Scientist: The target is ClpS, the adapter protein of the ATP-dependent Clp protease, from Candidatus Nitrosoglobus terrae. The binder is a nanobody, numbered sequentially rather than by an antibody scheme.

Target sequence: MGWLMGKLYPDEGNKDIFAIGVAKPKIKPPSMYKVVMLNDDYTPMEFVVKILQTFFAMNLEQATRIMWQVHIEGQGICGVFTYEIAETKMAQVNEYSVNNQHPLKCILEKA

Starting nanobody: QVQLQESGGGLVQPGGSLRLSCAASGTIISEKFMGWYRQAPGKERELVASIFPDGEKLYAESVEGRFTISRDNVKNTLYLQMNSLKPEDTAMYYCRDIFGPSWGQGTQVTVSS

Computed backbone of the complex, before any changes:
Amino acid sequence: MGWLMGKLYPDEGNKDIFAIGVAKPKIKPPSMYKVVMLNDDYTPMEFVVKILQTFFAMNLEQATRIMWQVHIEGQGICGVFTYEIAETKMAQVNEYSVNNQHPLKCILEKA
Amino acid sequence: QVQLQESGGGLVQPGGSLRLSCAASGTIISEKFMGWYRQAPGKERELVASIFPDGEKLYAESVEGRFTISRDNVKNTLYLQMNSLKPEDTAMYYCRDIFGPSWGQGTQVTVSS
């Protein structure tokens, strides 16, 4: 209750109006998500490179560098996308890996 | 000290072939992720072919089916066989341990009629 604690400025013009019939939502930038690839001890390194080229449009050097980062650091960022695209990329990698009998997987992290 | 010396470049007509060589010392190429890079005028260097320690080979899409990387572990030498050459293959070519700091001096390949 502000009626005990201090000044209230009645802003009835803003409050009533007009928010009702004319409030337009502000467009906020979409939240972005990282697709993060996780290391494992069984997936061949060349398979990782092929995944990165195929699903993340990396050239051979970019894909090789990310593959090595995953190997050495335990994980690597494959890209940053809106949630819907990031989820699709993650699902594509995980499904392709299962279909090729590899445990390689990606997860999402909010950027 | 790692030293890499490329050779085998030259002038060739479109559709022609060249074989590049890279003599290495100070490193054992069969234990490294070795690659061939190229740099065309005004462009950044790009990795076009790689061979992994286990012998797996990977290529940039622009050269797949035309270029073949290989190595001779006795001679400690890396090769790039380039077939069906196109003018856009014109560049300085370098061999390299992909994760190492060393670059050779390169060998020029020019594809022109």
């Amino acid at each position: 209750m502000g009626w005990l604690m201090g000044k209230l400025y009645p802003d009835e013009g803003n409050k009533d109006i007009f928010a009702i019939g004319v409030a337009k939502p502000k467009i906020k930038p979409p939240s972005m998500y990282k697709v993060v690839m996780l290391n494992d001890d069984y997936t061949p390194m060349e398979f990782v490179v092929k995944i990165l080229q195929t699903f993340f449009a990396m050239n051979l050097e970019q894909a090789t560098r990310i593959m090595w980062q995953v190997h050495i650091e335990g994980q690597g960022i494959c890209g940053v996308f809106t949630y819907e695209i990031a989820e699709t990329k993650m699902a594509q990698v995980n499904e392709y890996s299962v279909n090729n009998q590899h445990p390689l997987k990606c997860i999402l992290e909010k950027a | 000290q790692v030293q890499l010396q490329e050779s085998g470049g030259g002038l060739v007509q479109p559709g022609g072939s060249l074989r590049l060589s890279c003599a290495a010392s100070g490193t054992i190429i069969s234990e490294k992720f070795m690659g061939w890079y190229r740099q065309a005028p005004g462009k950044e260097r790009e990795l076009v072919a790689s061979i992994f320690p286990d012998g797996e080979k990977l290529y940039a899409e622009s050269v797949e089916g035309r270029f073949t990387i290989s190595r001779d572990n006795v001679k400690n030498t890396l090769y790039l066989q380039m077939n069906s050459l196109k003018p856009e293959d014109t560049a300085m070519y370098y061999c390299r341990d992909i994760f190492g700091p060393s670059w050779g001096q390169g060998t020029q390949v020019t594809v022109s009629s």

What is the site like?

Colleague: It is a helical surface mixing greasy and charged side chains. The nanobody's Phe33, in CDR1, touches target Met45 and Trp68. In CDR2, Phe52 meets target Met45, Glu46 and Met67, with the acidic Asp54 and Glu56 near Glu46. From the framework, Tyr37 hydrogen-bonds to target Glu61, and Leu47 lies against Leu60 and Glu61. All structures and binding effects here are computed predictions, and none is measured.

Scientist: Each round modifies the working design, the best so far. What does Leu58Ile/Phe99Tyr do to the starting nanobody?

Colleague: It ranks far worse. Originally, Leu58 in CDR2 rests on target Glu46, Val49, Lys50 and Leu60, and Phe99 in CDR3 on Thr64, Arg65 and Trp68. The variant has no reliable pose, and either replacement could be responsible.

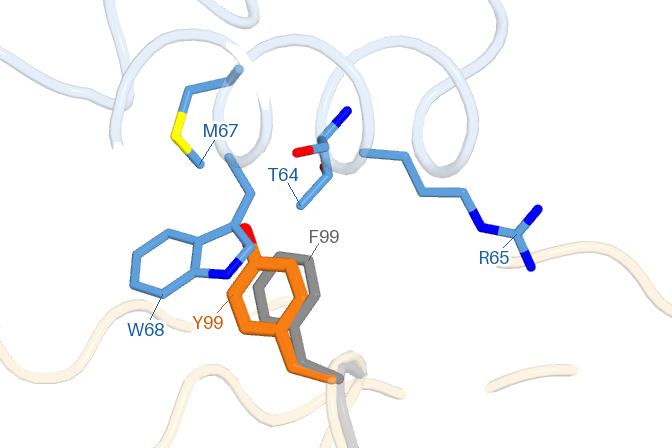
Phe99Tyr on the earlier pose by target Thr64, Arg65 and Trp68, with the old side chain gray, the new orange and the target blue. In every panel, a dashed line is a polar contact in that particular model; the text goes by what most predictions agree on, which may be fewer bonds.

Scientist: And Leu58Ile/Pro101Ser?

Colleague: This also scores far below the start, with no dependable placement. Pro101, in CDR3, has no steady target contact, though serine could loosen the loop. Suspicion falls more on position 58, which touches the target directly.

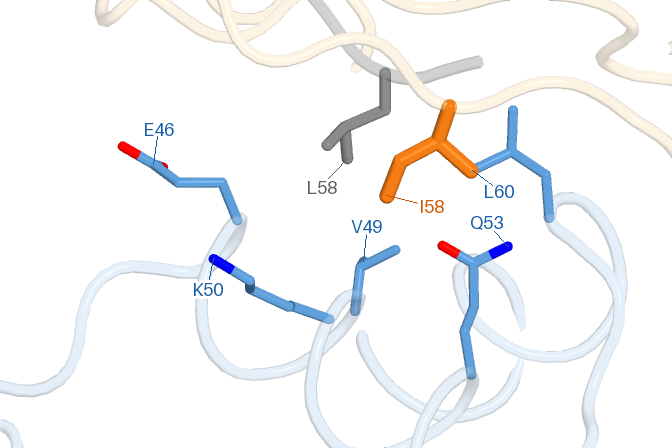
Leu58Ile beside target Glu46, Val49, Lys50 and Leu60.

Scientist: How about Phe52Met/Ile98Leu/Phe99Tyr?

Colleague: It underperforms badly in silico. It swaps the ring against target Met45 and Met67 for a flexible chain, reshapes a CDR3 residue that only grazes Thr64, and adds a hydroxyl at 99. With the pose uncertain, these effects can't be separated.

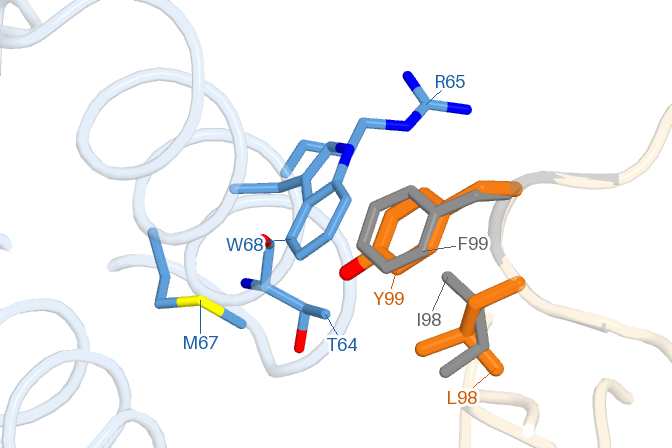
Phe99Tyr and Ile98Leu on the earlier pose, near target Thr64, Arg65 and Trp68.

Scientist: What comes of Phe33Leu/Leu58Ile?

Colleague: It ranks worse, though by less than the previous variants. Leucine keeps position 33 hydrophobic but removes the ring that meets target Met45 and Trp68. No trustworthy pose shows what it touches instead.

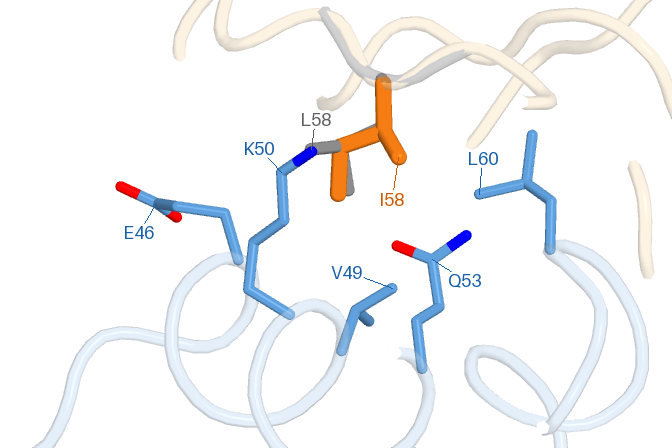
Leu58Ile on the earlier pose, facing target Glu46, Val49 and Leu60.

Scientist: And Leu58Ile by itself?

Colleague: That is predicted to destabilize the complex greatly, and the pose is again unresolved. Isoleucine has leucine's size but branches nearer the backbone, so it plausibly fits the patch around target Val49 and Leu60 less well in this arrangement.

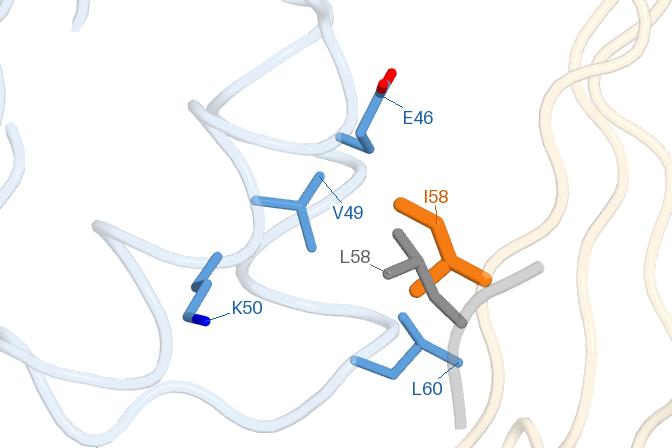
Leu58Ile with target Glu46, Val49, Lys50 and Leu60.

Scientist: What about Glu56Asp/Leu58Pro/Phe99Tyr?

Colleague: It is far inferior by the score and has no clear pose. Aspartate shortens residue 56 but keeps its negative charge, which starts out near target Glu46. Proline removes leucine's reach and a backbone hydrogen-bond donor. Either might add to any cost of the tyrosine.

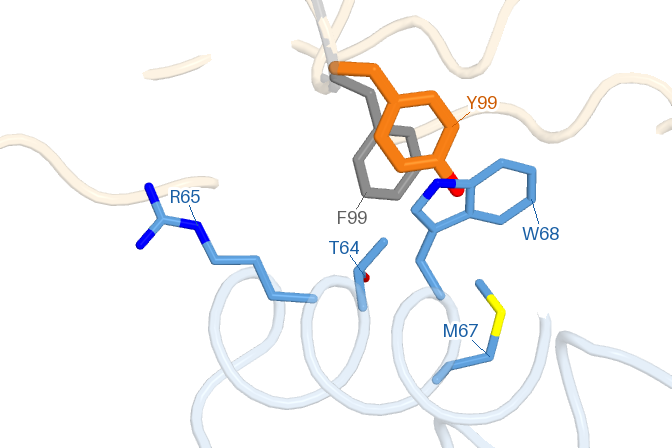
Phe99Tyr on the earlier pose, beside target Thr64, Arg65 and Trp68.

Scientist: How does Asp54Glu/Phe99Tyr fare?

Colleague: It scores well below the start. Asp54 sits near target Glu46, and a longer acid would not remove that like-charge pairing. The variant can't be placed reliably, so the share due to position 54 is unknown.

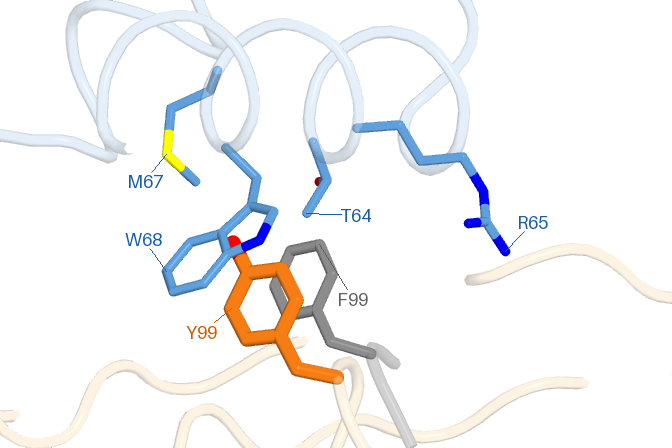
Phe99Tyr near target Thr64, Arg65, Met67 and Trp68.

Scientist: Suppose the replacements are Phe52Tyr/Leu58Ile/Tyr59Trp.

Colleague: That ranks far worse, without a credible pose. It adds a hydroxyl to the ring by target Met45 and Met67, and enlarges a CDR2 residue that just brushes Gln53 and Leu60. Leu58Ile is costly alone, so the other two can't be judged.

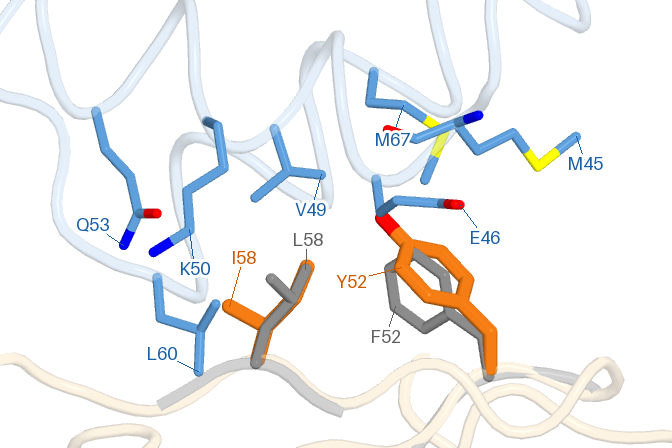
Phe52Tyr and Leu58Ile on the earlier pose, among target Met45, Glu46, Leu60 and Met67.

Scientist: What does Phe99Tyr do alone?

Colleague: It underperforms heavily in silico. One added hydroxyl is enough to leave the pose uncertain. Perhaps it lacks room or a hydrogen-bond partner among target Thr64, Arg65 and Trp68. This could account for the earlier losses involving Tyr99.

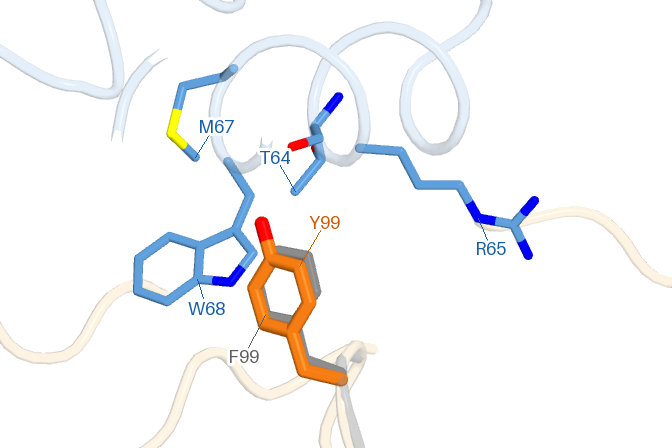
Phe99Tyr on the earlier pose, with target Thr64, Arg65 and Trp68.

Scientist: And Glu56Asn/Phe99Ile?

Colleague: The pair is predicted to destabilize the complex substantially, with no settled pose. Asparagine removes a charge near target Glu46, which looks helpful in principle. Isoleucine gives up the flat ring against Arg65 and Trp68, which may outweigh that, but neither change is isolated.

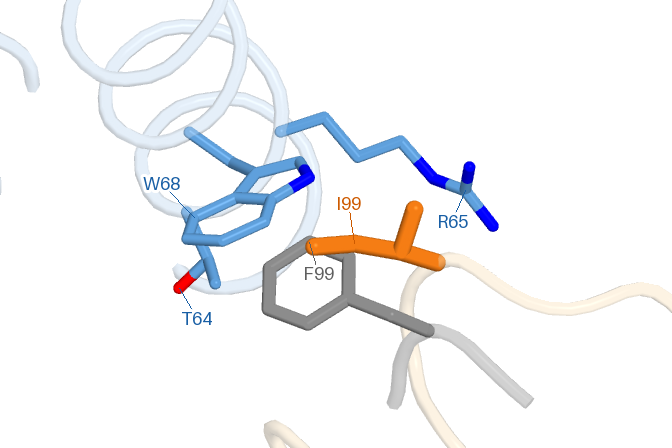
Phe99Ile beside target Thr64, Arg65 and Trp68.

Scientist: What happens with Phe33Leu/Ile98Leu?

Colleague: It far outperforms the start in silico and becomes the working design. The pose shifts. Residue 33 leaves target Met45 and lies against Thr64 and Trp68. Where Ile98 only grazed Thr64, Leu98 presses on both Thr64 and Arg65.

The nanobody's Phe52 trades target Glu46 for Thr64 and Trp68, and Pro53 also reaches Trp68. Its Asp54 and Glu56 are no longer close to the charge of Glu46. Closer packing and less repulsion probably both help, but the credit belongs to the pair.

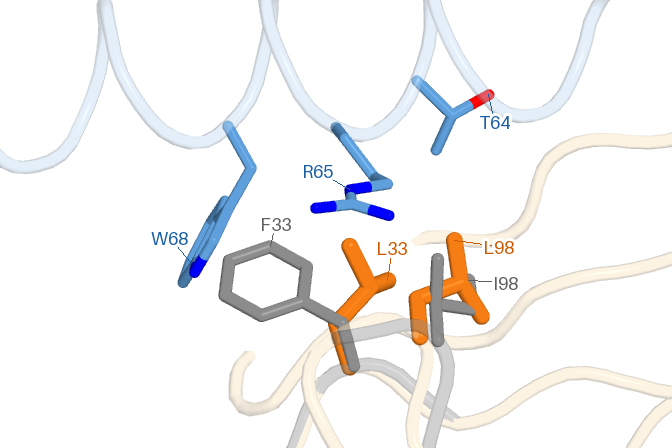
Phe33Leu and Ile98Leu by target Thr64, Arg65 and Trp68, with the old binder laid onto the new pose.

Scientist: From there, what does Leu33Pro/Phe52Asn do?

Colleague: It scores far below the working design and loses a definable pose. Both original side chains cover target Thr64 and Trp68. Proline constrains the backbone and asparagine is small and polar, so this hydrophobic cover is probably lost.

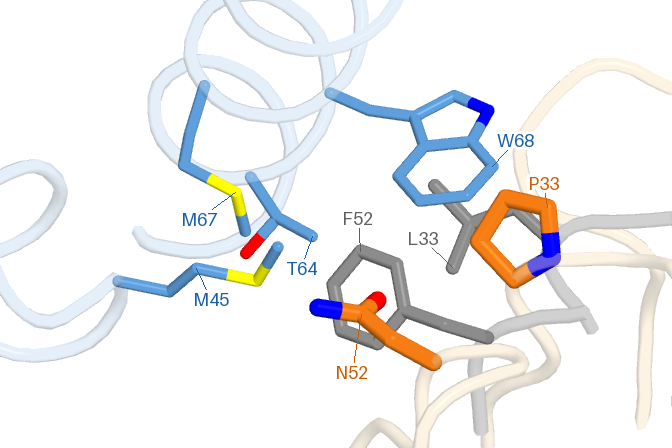
Phe52Asn and Leu33Pro near target Met45, Thr64, Met67 and Trp68.

Scientist: And Phe52Ile?

Colleague: It ranks better and is carried forward. Isoleucine keeps target Met45 and Trp68 while letting go of Thr64 and Met67. The contacts alone don't explain the gain, but position 52 evidently doesn't need a ring in this pose.

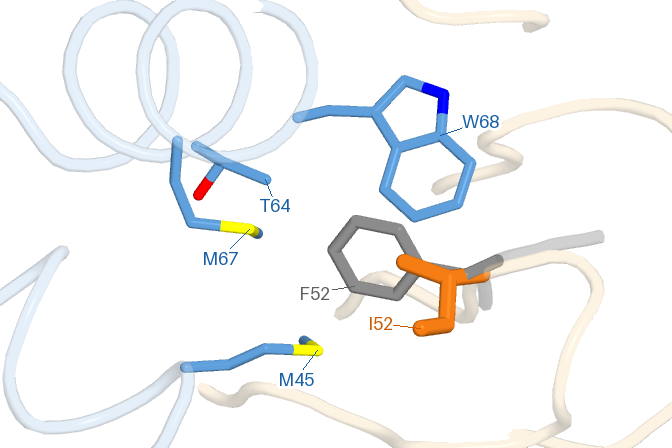
Phe52Ile among target Met45, Thr64, Met67 and Trp68.

Scientist: How about Leu33Asn?

Colleague: It is much inferior by the score, with no convincing pose. Asparagine is roughly leucine's shape but carries a polar amide. That suggests the spot against target Thr64 and Trp68 needs a greasy side chain.

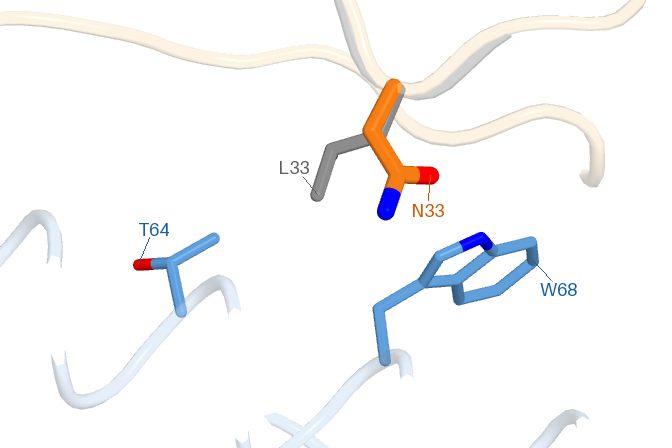
Leu33Asn on the earlier pose, beside target Thr64 and Trp68.

Scientist: What of Leu58Asp/Leu98Met/Phe99Trp?

Colleague: These are predicted to destabilize the complex severely, and no firm pose emerges. Leu58 now lies on target Met45 and Glu46, so aspartate would put one acid beside another. Leu98 touches target Thr64 and Arg65, and its backbone hydrogen-bonds to Arg65, while Phe99 meets Arg65 and Trp68. Floppier methionine or bulkier tryptophan could disturb that fit.

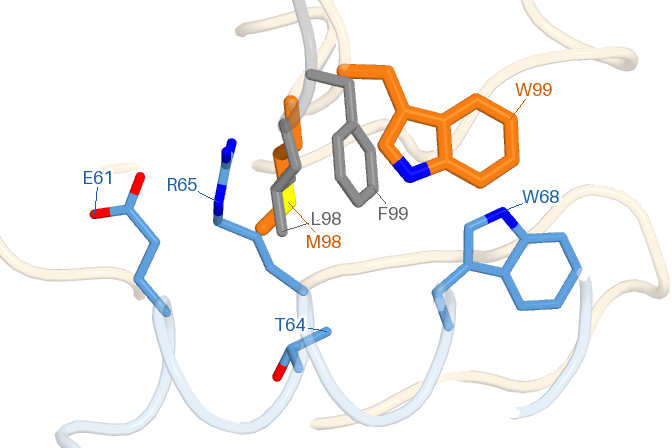
Phe99Trp and Leu98Met on the earlier pose, near target Thr64, Arg65 and Trp68.

Scientist: And Leu33Val?

Colleague: It ranks far worse. The shorter valine keeps target Trp68 but loses Thr64. Elsewhere, the nanobody's Leu47 moves from target Leu60 and Glu61 to Thr64, Ile52 trades Met45 for Ile72, and Ser50 gains a hydrogen bond to Trp68. Those new contacts apparently don't compensate, so reach at 33 seems to matter as well as greasiness.

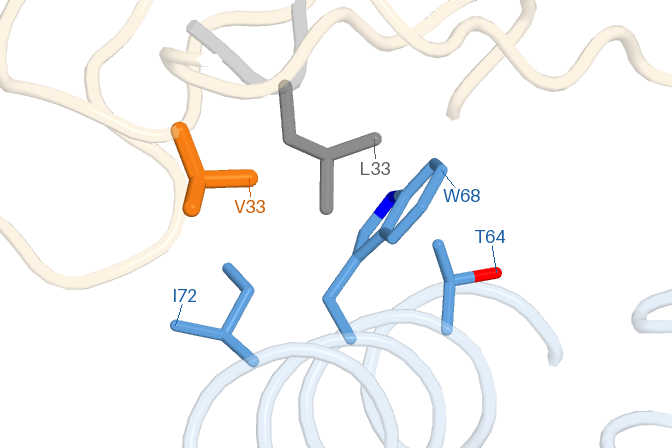
Leu33Val with target Thr64, Trp68 and Ile72.

Scientist: What does Ile52Met/Glu56Ser/Leu58Ile give?

Colleague: It scores above the working design and takes its place. Residue 52 keeps target Trp68 and exchanges Met45 for Met67. Ser56 still touches Met45, and Ile58 keeps Met45 and Glu46. The nanobody's Asp54 gains contact with Trp68, while Phe99 loses it.

Methionine's flexibility and the removal of an acid may help, but no replacement is isolated. Leu58Ile, so costly in the starting design, is accommodated here, possibly because position 58 now faces different neighbors.

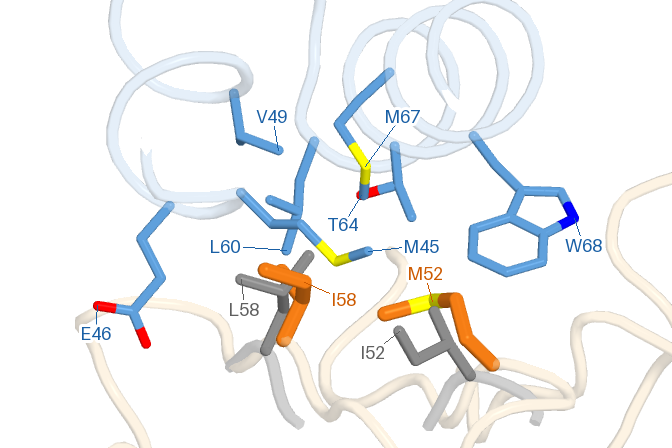
Leu58Ile and Ile52Met near target Met45, Glu46, Met67 and Trp68.

Scientist: And Leu33Phe, restoring the original residue?

Colleague: It underperforms by a wide margin in silico. The ring still touches target Thr64 and Trp68, but Leu98 loses its packing on Thr64 and Arg65, and Asp54 loses Trp68. The nanobody's Arg96 also comes near the like-charged target Arg65. Met52 gains Met45 and Leu98 gains a backbone hydrogen bond to Arg65, without rescuing it. The ring's bulk probably displaces its neighbors.

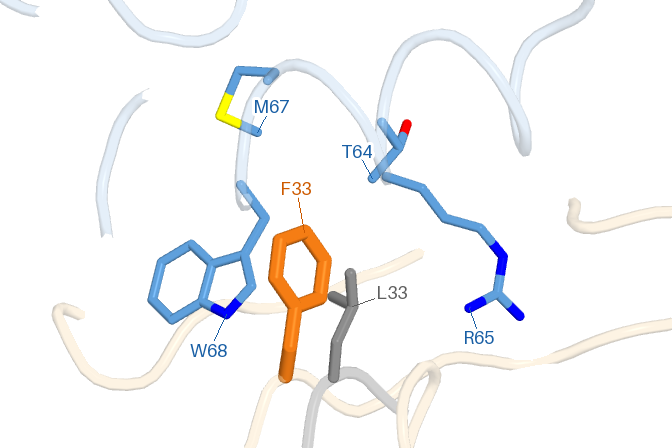
Leu33Phe beside target Thr64, Arg65, Met67 and Trp68.

Scientist: What about Met52Tyr/Pro53Ile?

Colleague: It scores far below the working design, and its placement is uncertain. Met52 and Pro53 both lie against target Trp68, with Met52 also on Met67. A rigid, polar-tipped ring may fit poorly there, and losing proline may reshape CDR2.

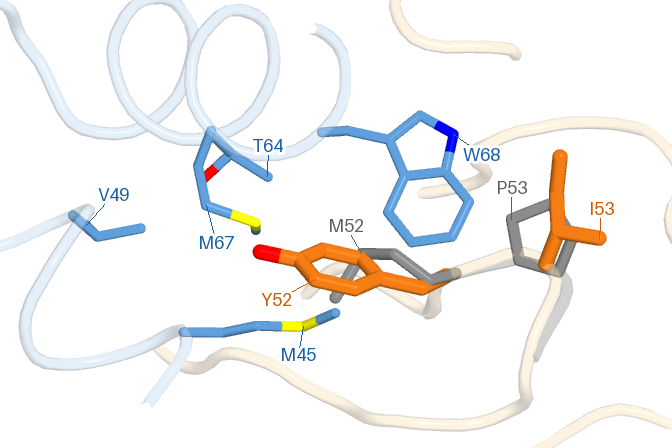
Met52Tyr and Pro53Ile on the earlier pose, near target Met45, Met67 and Trp68.

Scientist: Which design comes out best overall?

Colleague: The one carrying Phe33Leu/Phe52Met/Glu56Ser/Leu58Ile/Ile98Leu. It ranks far better than the start and has a confidently predicted interface.

Final nanobody: QVQLQESGGGLVQPGGSLRLSCAASGTIISEKLMGWYRQAPGKERELVASIMPDGSKIYAESVEGRFTISRDNVKNTLYLQMNSLKPEDTAMYYCRDLFGPSWGQGTQVTVSS

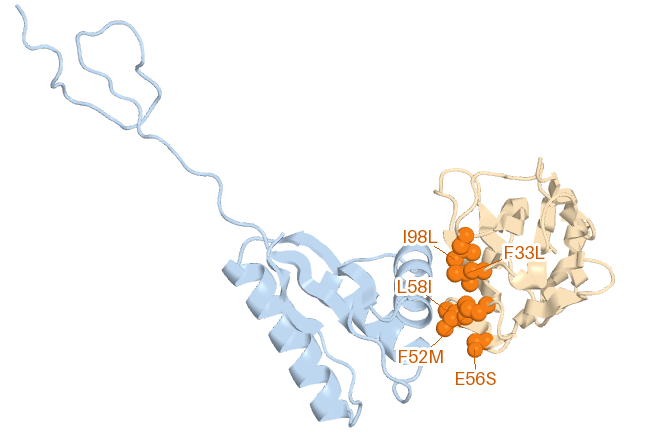
The whole final complex, with the target pale blue, the binder pale orange and the changed side chains as orange spheres.

Scientist: So what does this target want from a binder?

Colleague: The predictions favor mostly nonpolar cover over target Trp68 and Thr64. Binder position 33 is the clearest case: leucine is preferred to shorter valine, polar asparagine and bulkier phenylalanine. Position 52 favors a nonaromatic hydrophobe, isoleucine or methionine, with Pro53 and Asp54 completing the contact on Trp68.

In CDR3, the favored residues are Leu98 against target Thr64 and Arg65, and Phe99 against Arg65. Target Glu61 takes a hydrogen bond from the binder's Tyr37 and a salt bridge from Arg96, with Leu47 packed alongside. The binder's Ser56 and Ile58 cover target Met45, though the preference at 58 seems to depend on context.

The predictions argue against polar or ill-sized residues at 33, and against tyrosine at 99, at least in the starting pose. More tentatively, they discourage acids near target Glu46, where the binder's framework Glu64 still sits close by.